The target was a NERD domain-containing protein from a Deltaproteobacteria bacterium.

Target sequence: MAVRGCGAECAFLESEIVMKQKRPKMHAGDIEIAIAHRYGWRRYFIVPNVHWGLNFWHELDMLVVSPVGWATEIEIKVSASDLKADKKKIHGHRSDRIRQLYFAVPEDLRAKAMELIPERAGLIIVKPDMAPYAYGKTEIVKTPKTNSGARKLNEKELQKLGKLAAMRIWSLKAVVYRQQREKVKLL

Starting nanobody binder, numbered sequentially along the chain: QVQLQESGGGLVQPGGSLRLSCAASGLTGRIFDMSWYRQAPGKERELVATTQVVPDVNQYADSVKGRFTISRDNAKNTVSLQMNSLKPEDTAVYYCNLEVDVRGRGYEYWGQGTQVTVSS

The predicted pose of the binder on its target:
């Protein structure tokens, strides 16, 4: 009866104070969730993978919109090659709808990200949180420069963003239900 | 009823210092951003400094960086702006701005302004 919540070395955690913990590799989804939790999705309007409907000329990984309409772009990179590839993007993450730009990376990319991200960008480091069911921990290590040319999203833009988010909820729900149905068939 | 009380403006000689303060009363939500703006005669209002509760950072206009310091007291709903090494170009009416969240709905409040004059 082996339980693998945190890897092979975690067996018998209940009966002994002998704990070997592996640091889990942070994937893009782990970083997304940690950041969404940091801002608070009950207060901020947070949408992943924005690519149409808002007259943005570029795609972005994560958009965080304040209650009064200020948008922050968060670009998630999980490898040095991702960072280098992002540097070649023509649009440079510039938009009159984006007030602040952050890059978010796992702990092991801190030094490389500080070297490669645009000077105007801020930097968020995301670390595993070892508590059960915890989201990752976030650390702001560089603050962004505010884009003085930015404006708040207007009501029409917010409505389009809301429609995108709603469509994605149903797409994801369909995937989850299919997976659940396939799992039940195998039982 | 939300009310913003600004204080600390006045006349000062070049190189001098002032500390502006803005206290909010009557709030029913959580402040998530506090800012200072300024407007000189014949010019558009410009952002001077902002303090964000999340992700807990401060930002400054390039023209004031290193000379001005924004700070906040969340328990008292107060934001302050320490202005050092003042220059005649800093002469303006300074406005405090609060952005408040009430159950996901955003509200913006402005102070009435306080005059800062830097002159010999």
């Amino acid at each position: 009866m082996a339980v693998r919540g945190c890897g092979a070395e975690c067996a018998f955690l209940e009966s002994e104070i002998v704990m070997k913990q592996k640091r889990p590799k942070m994937h893009a989804g782990d970083i997304e969730i940690a950041i969404a939790h940091r801002y608070g999705w009950r207060r901020y309007f947070i949408v992943p993978n924005v690519h149409w409907g808002l007259n943005f000329w570029h795609e972005l990984d994560m958009l965080v919109v304040s209650p009064v309409g200020w948008a922050t772009e968060i670009e998630i990179k999980v490898s040095a090659s991702d960072l280098k590839a992002d540097k070649k993007k023509i649009h440079g993450h510039r938009s009159d709808r984006i007030r602040q730009l952050y890059f978010a990376v796992p702990e092991d990319l801190r030094a490389k990200a500080m070297e490669l991200i645009p000077e105007r960008a801020g930097l968020i480091i995301v670390k595993p949180d070892m508590a059960p069911y915890a989201y990752g921990k976030t650390e702001i290590v560089k603050t962004p420069k505010t884009n003085s040319g930015a404006r708040k999203l207007n009501e029409k833009e917010l409505q389009k963003l809301g429609k995108l988010a709603a469509m994605r909820i149903w797409s994801l729900k369909a995937v989850v239900y299919r997976q659940q149905r396939e799992k039940v068939k195998l039982l | 009823q939300v009310q913003l009380q600004e204080s600390g403006g006045g006349l000062v000689q070049p190189g001098g210092s002032l500390r502006l303060s803005c206290a909010a009363s009557g709030l029913t939500g959580r402040i998530f951003d506090m800012s200072w703006y300024r407007q000189a005669p014949g010019k558009e209002r410009e952002l001077v400094a902002t303090t964000q509760v999340v992700p807990d950072v401060n930002q400054y206009a390039d023209s004031v960086k290193g000379r001005f310091t924004i700070s906040r007291d969340n328990a008292k709903n107060t934001v302050s702006l320490q202005m050092n090494s003042l220059k005649p170009e800093d002469t303006a009416v300074y406005y405090c701005n609060l952005e408040v969240d009430v159950r996901g709905r955003g509200y913006e409040y402005w102070g009435q302004g306080t005059q800062v004059t830097v002159s010999s």

All structures and binding effects described here were predicted by computation, not measured in a laboratory.

## Mutant 1: P55L

Binder P55, in CDR2, lay against target Y39 and I140 and made a backbone hydrogen bond to R38. With P55L, predicted binding came out far stronger than for the starting design, and this mutant became the reference, the best design so far. Leucine kept the same partners, perhaps filling the hydrophobic space between them better. At target R99, a hydrogen bond from binder Y37 replaced the salt bridge from D33.

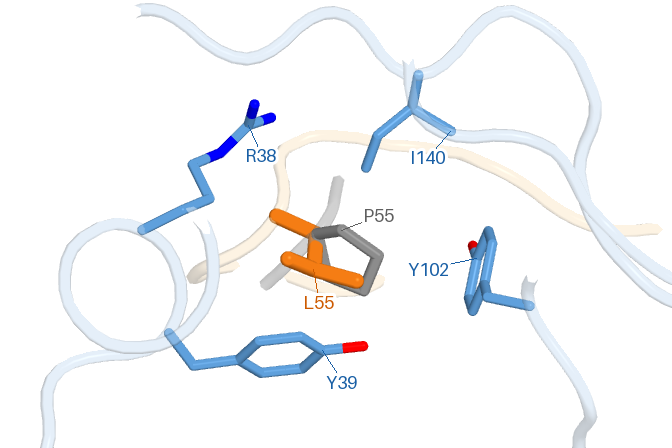
P55L is shown with target R38, Y39, Y102 and I140, with the old side chain gray, the new one orange and target residues blue. Throughout, dashed lines are the polar contacts of just the one model drawn; some don't hold up in repeat predictions, and the text doesn't count them.

## Mutant 2: G106D and Y107F

In CDR3, binder G106 grazed target P67 and V68, and Y107 grazed V68. The G106D/Y107F form was predicted to grip the target far less tightly than the reference. D106 pressed against P67, and despite new polar contacts elsewhere, binder E99 lost its hydrogen bond to target W70 and F32 left Y44. A carboxylate beside a nonpolar patch may have unsettled the loop.

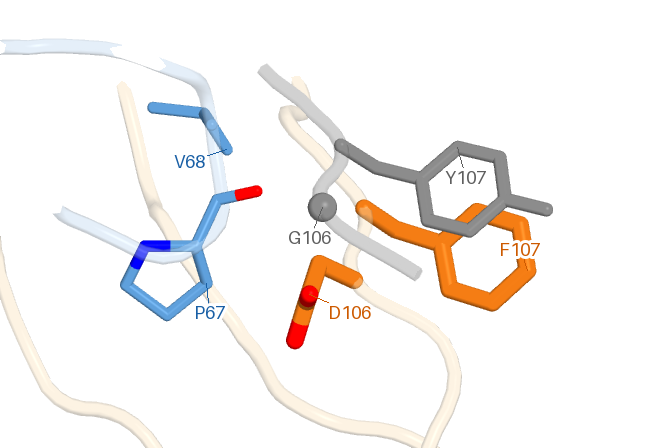
G106D and Y107F are shown with target P67 and V68.

## Mutant 3: L55Y and G106V

Binder L55 rested on target Y39 and I140, while G106 skimmed P67 and V68. Following L55Y and G106V, the target was expected to be bound far worse than by the reference. No reliable pose emerged. Tyrosine may have been too large, or the loop may have needed glycine's flexibility.

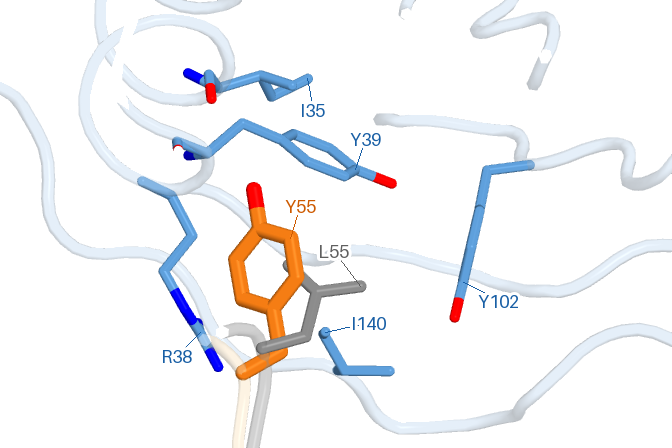
L55Y, laid onto the reference pose, is shown with target I35, R38, Y39, Y102 and I140.

## Mutant 4: F32Y and N58R

Binder F32, in CDR1, lay against target R43, Y44 and P67, and N58, in CDR2, brushed T143. F32Y with N58R appeared to impair modelled binding. Both new residues kept the old partners, and binder V54 even gained a backbone hydrogen bond to target R38, so the contacts did not explain the decline.

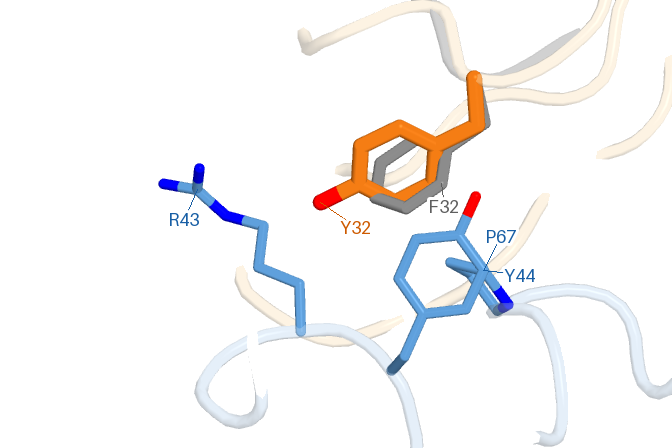
F32Y is shown with target R43, Y44 and P67.

## Mutant 5: V57E

Binder V57, in CDR2, sat against target I140 and T143. With V57E, computed binding came out far weaker than for the reference. The complex could no longer be modelled with confidence. Placing a charge against isoleucine probably cost both hydrophobic contact and the water that a carboxylate prefers around it.

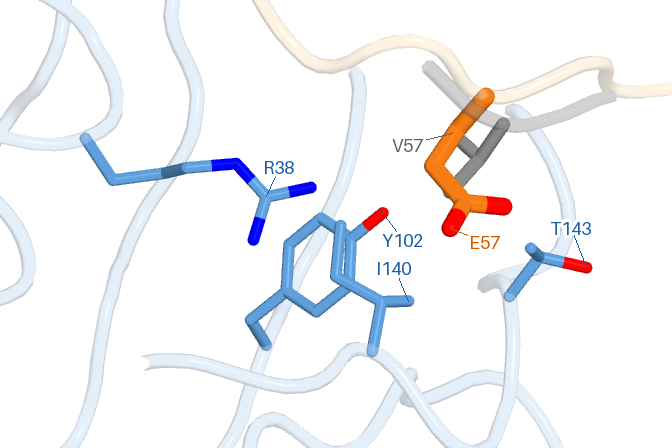
V57E is shown with target R38, Y102, I140 and T143.

## Mutant 6: E99Q and E108R

In CDR3, binder E99 touched target V68, hydrogen-bonded to W70 and formed a salt bridge with R99, while binder E108 paired with target K152. The E99Q/E108R form was predicted to hold the target far less tightly. It had no dependable pose. Neutralizing one acid and reversing the other's charge probably removed attraction to these basic residues and added repulsion.

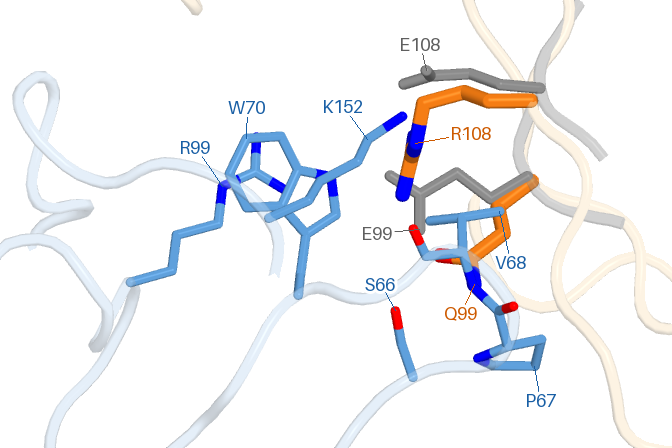
E108R and E99Q, laid onto the reference pose, are shown with target S66, P67, V68, W70, R99 and K152.

## Mutant 7: F32Y and L55D

Binder F32 contacted target R43, Y44 and P67, and L55 contacted R38, Y39 and I140. Following F32Y and L55D, the target was expected to be bound far more poorly. No convincing pose was found. Since mutant 4 had kept its pose with F32Y, suspicion fell mainly on the charged aspartate in leucine's hydrophobic site.

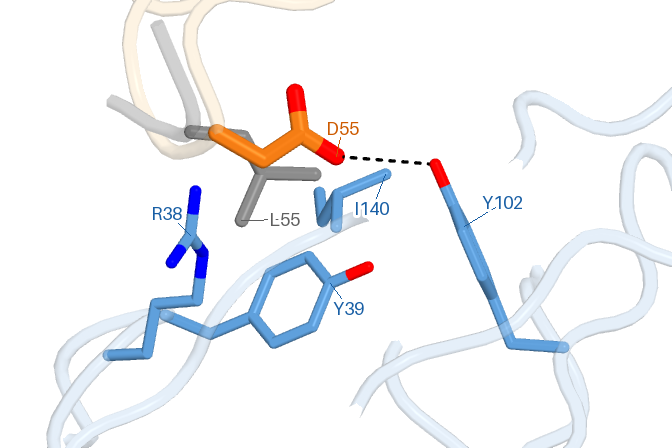
L55D is shown with target R38, Y39, Y102 and I140.

## Mutant 8: F32A and D101F

Binder F32 covered target R43, Y44 and P67, whereas D101, in CDR3, rested on P67 alone. F32A with D101F appeared to improve predicted binding, and both mutations entered the reference. F101 took over all three partners, while A32 kept only P67. The small alanine plausibly made room for a ring arriving from another loop. Binder V54 and E99 also gained hydrogen bonds to target R38 and S66, respectively.

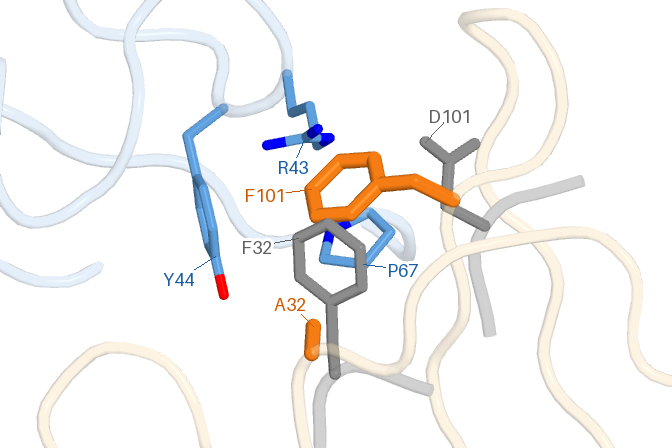
F32A and D101F are shown with target R43, Y44 and P67.

## Mutant 9: R30T and E99D

Binder R30, in CDR1, lay against target R43 despite their like charges, and binder E99 touched V68 and hydrogen-bonded to S66 and W70. With R30T and E99D, modelled binding came out weaker than for the reference. T30 still touched R43, but D99 lost both hydrogen bonds, and binder F101 left target Y44. Aspartate was probably too short, outweighing any relief of repulsion.

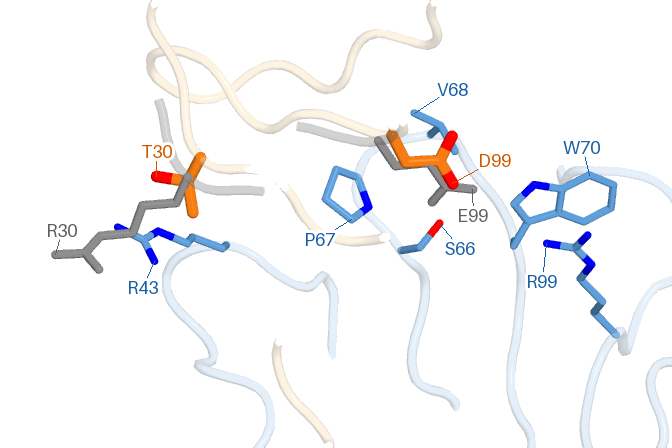
E99D and R30T are shown with target R43, S66, P67, V68, W70 and R99.

## Mutant 10: L55F and F101D

In the reference, binder L55 now reached target Y102 as well as Y39 and I140, and F101 covered R43, Y44 and P67. The L55F/F101D form was computed to grip the target far less tightly. F55 lost Y102 and the backbone hydrogen bond to R38, while D101 lost Y44. With neither binder position 32 nor 101 supplying a ring, both hydrophobic sites probably suffered.

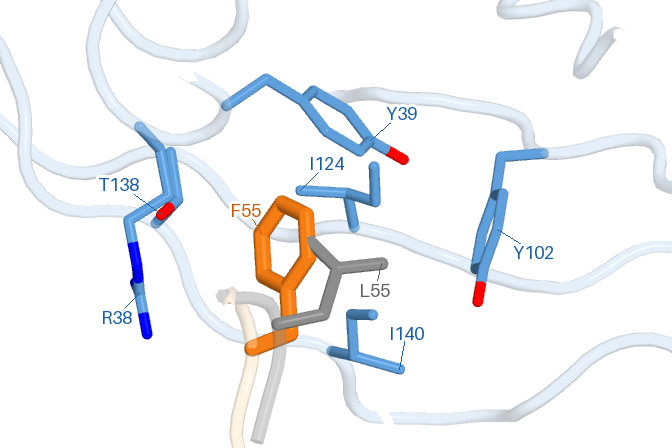
L55F is shown with target R38, Y39, Y102, I124, T138 and I140.

## Mutant 11: V54L and E99M

Binder V54, in CDR2, nestled against target Y39 and Y44 with its backbone bonded to R38, while binder E99 hydrogen-bonded to S66 and W70. Following V54L and E99M, the target was predicted to be bound far worse. The pose became uncertain. Methionine could hardly replace the carboxylate's hydrogen bonds, and leucine may have crowded the tyrosines.

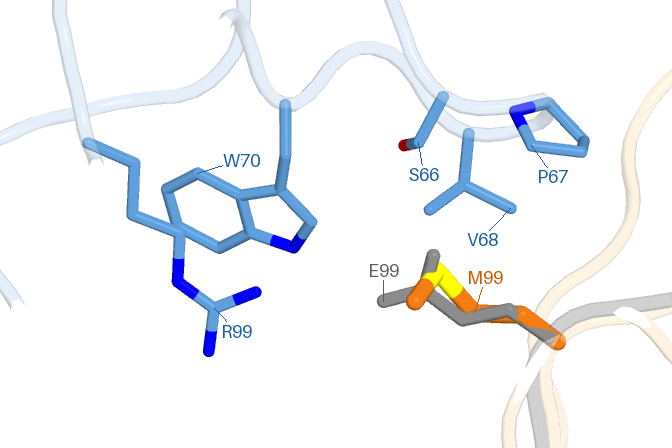
E99M is shown with target S66, P67, V68, W70 and R99.

## Mutant 12: Y107L

Binder Y107 made only glancing contact with target P67 and V68. Y107L appeared to have essentially no effect on predicted binding, and the reference kept its tyrosine. Leucine still brushed V68, suggesting that the ring contributed little at this edge of the interface.

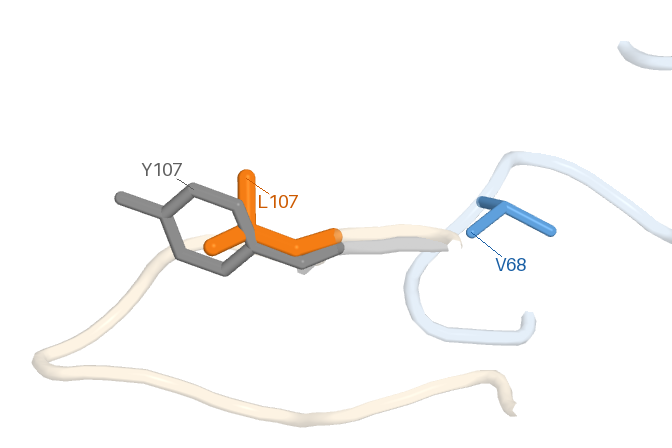
Y107L is shown with target V68.

## Mutant 13: L55I and F101P

Binder L55 lay among target Y39, Y102 and I140, and F101 against R43, Y44 and P67. With L55I and F101P, computed binding came out far weaker than for the reference. I55 lost Y102, P101 lost Y44, and binder V54 gave up its hydrogen bond to R38. The same two tyrosine contacts had gone in mutant 10, suggesting that side-chain shape mattered as well as hydrophobicity.

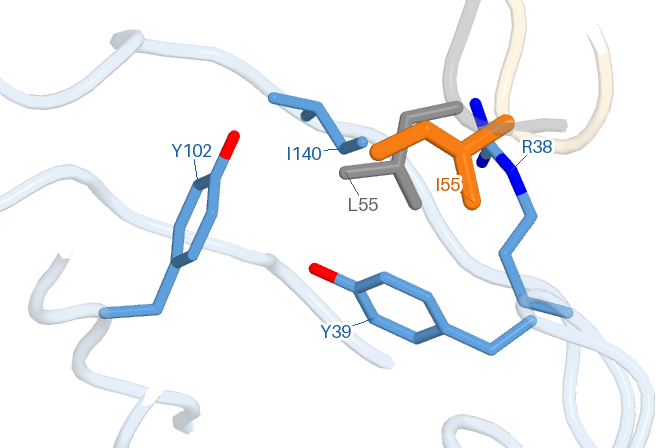
L55I is shown with target R38, Y39, Y102 and I140.

## Mutant 14: Q52Y and Y107W

Binder Q52, in CDR2, only skimmed target Q100 and Y102, as Y107 did P67 and V68. The Q52Y/Y107W form was expected to hold the target less tightly. Y52 hydrogen-bonded to Q100, W107 stayed marginal, and binder Q59 traded contact with target T143 for a hydrogen bond to T146. These shifts offered no clear reason for the loss.

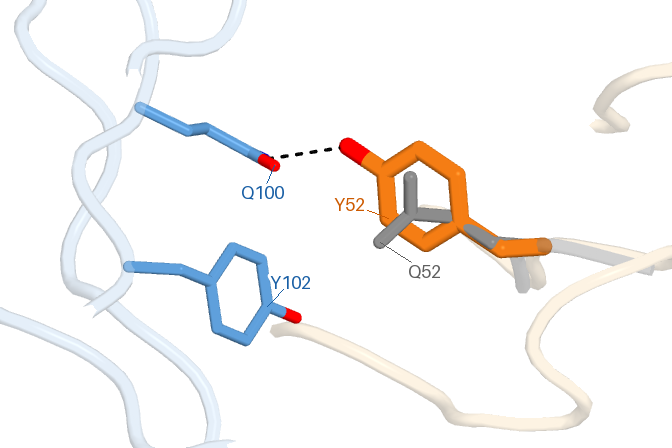
Q52Y is shown with target Q100 and Y102.

## Mutant 15: V54I and E108D

Binder V54 sat against target Y39 and Y44, and E108 touched V68 and paired with K152. Following V54I and E108D, the target was predicted to be bound far worse than by the reference. Both residues kept their partners, but binder L55 lost target I140 and E99 lost S66. An added or missing carbon may have nudged the binder out of its close fit.

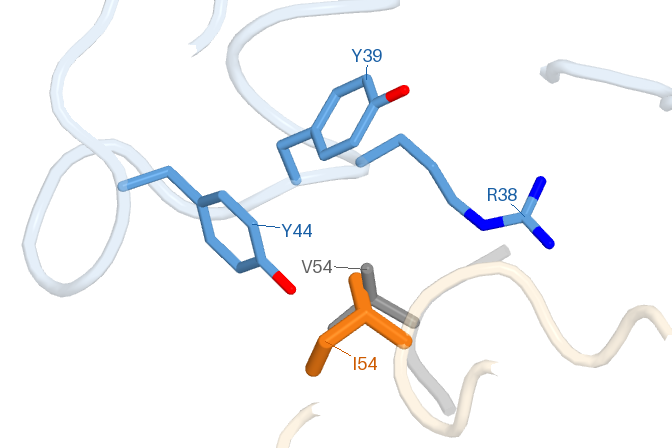
V54I is shown with target R38, Y39 and Y44.

## Mutant 16: N58F and Y107V

Binder N58 brushed target T143, and Y107 brushed P67 and V68. N58F with Y107V appeared to improve modelled binding, and both mutations were kept. The new side chains remained peripheral, while binder Q52 gained a hydrogen bond to target Q100. Any benefit was probably indirect and could not be assigned to either mutation alone.

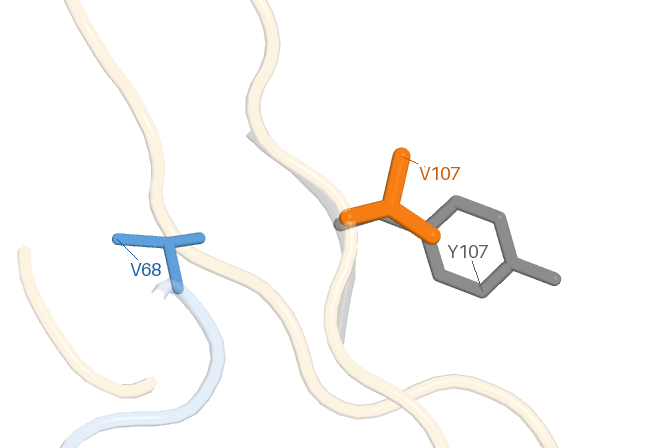
Y107V is shown with target V68.

## What the predictions favored

The best design was mutant 16, carrying F32A, P55L, N58F, D101F and Y107V. It had a confidently modelled interface and far better predicted binding than the starting nanobody.

Final sequence: QVQLQESGGGLVQPGGSLRLSCAASGLTGRIADMSWYRQAPGKERELVATTQVVLDVFQYADSVKGRFTISRDNAKNTVSLQMNSLKPEDTAVYYCNLEVFVRGRGVEYWGQGTQVTVSS

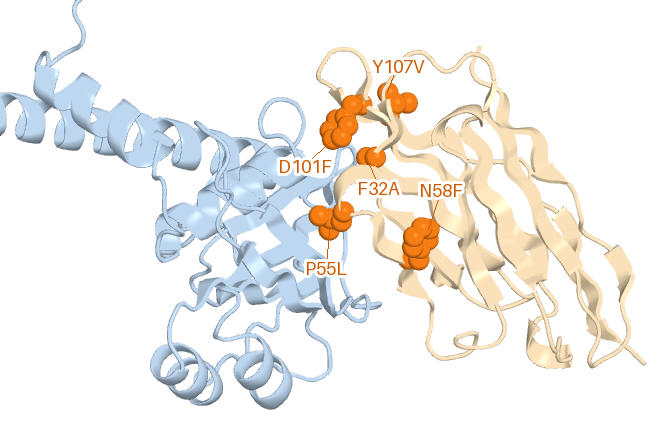
The whole final complex is shown with the target pale blue, the binder pale orange and side chains that differ from the start as orange spheres.

The predictions favored closely fitted hydrophobic residues in CDR2: leucine at 55 against target Y39, Y102 and I140, valine at 54 against Y39 and Y44, and valine at 57 against I140 and T143. Target R43, Y44 and P67 were best covered by phenylalanine at binder 101, paired with alanine at 32. Glutamates were preferred at binder 99, reaching target S66 and W70, and at 108, meeting K152. Binder 107 tolerated smaller hydrophobic residues.

The models disfavored charge at binder 55 or 57, and any design that shortened or removed either glutamate, enlarged V54, or replaced L55, F101 or G106. Apart from P55L, V57E and Y107L, however, mutations came in pairs, so most of these preferences remained inferences.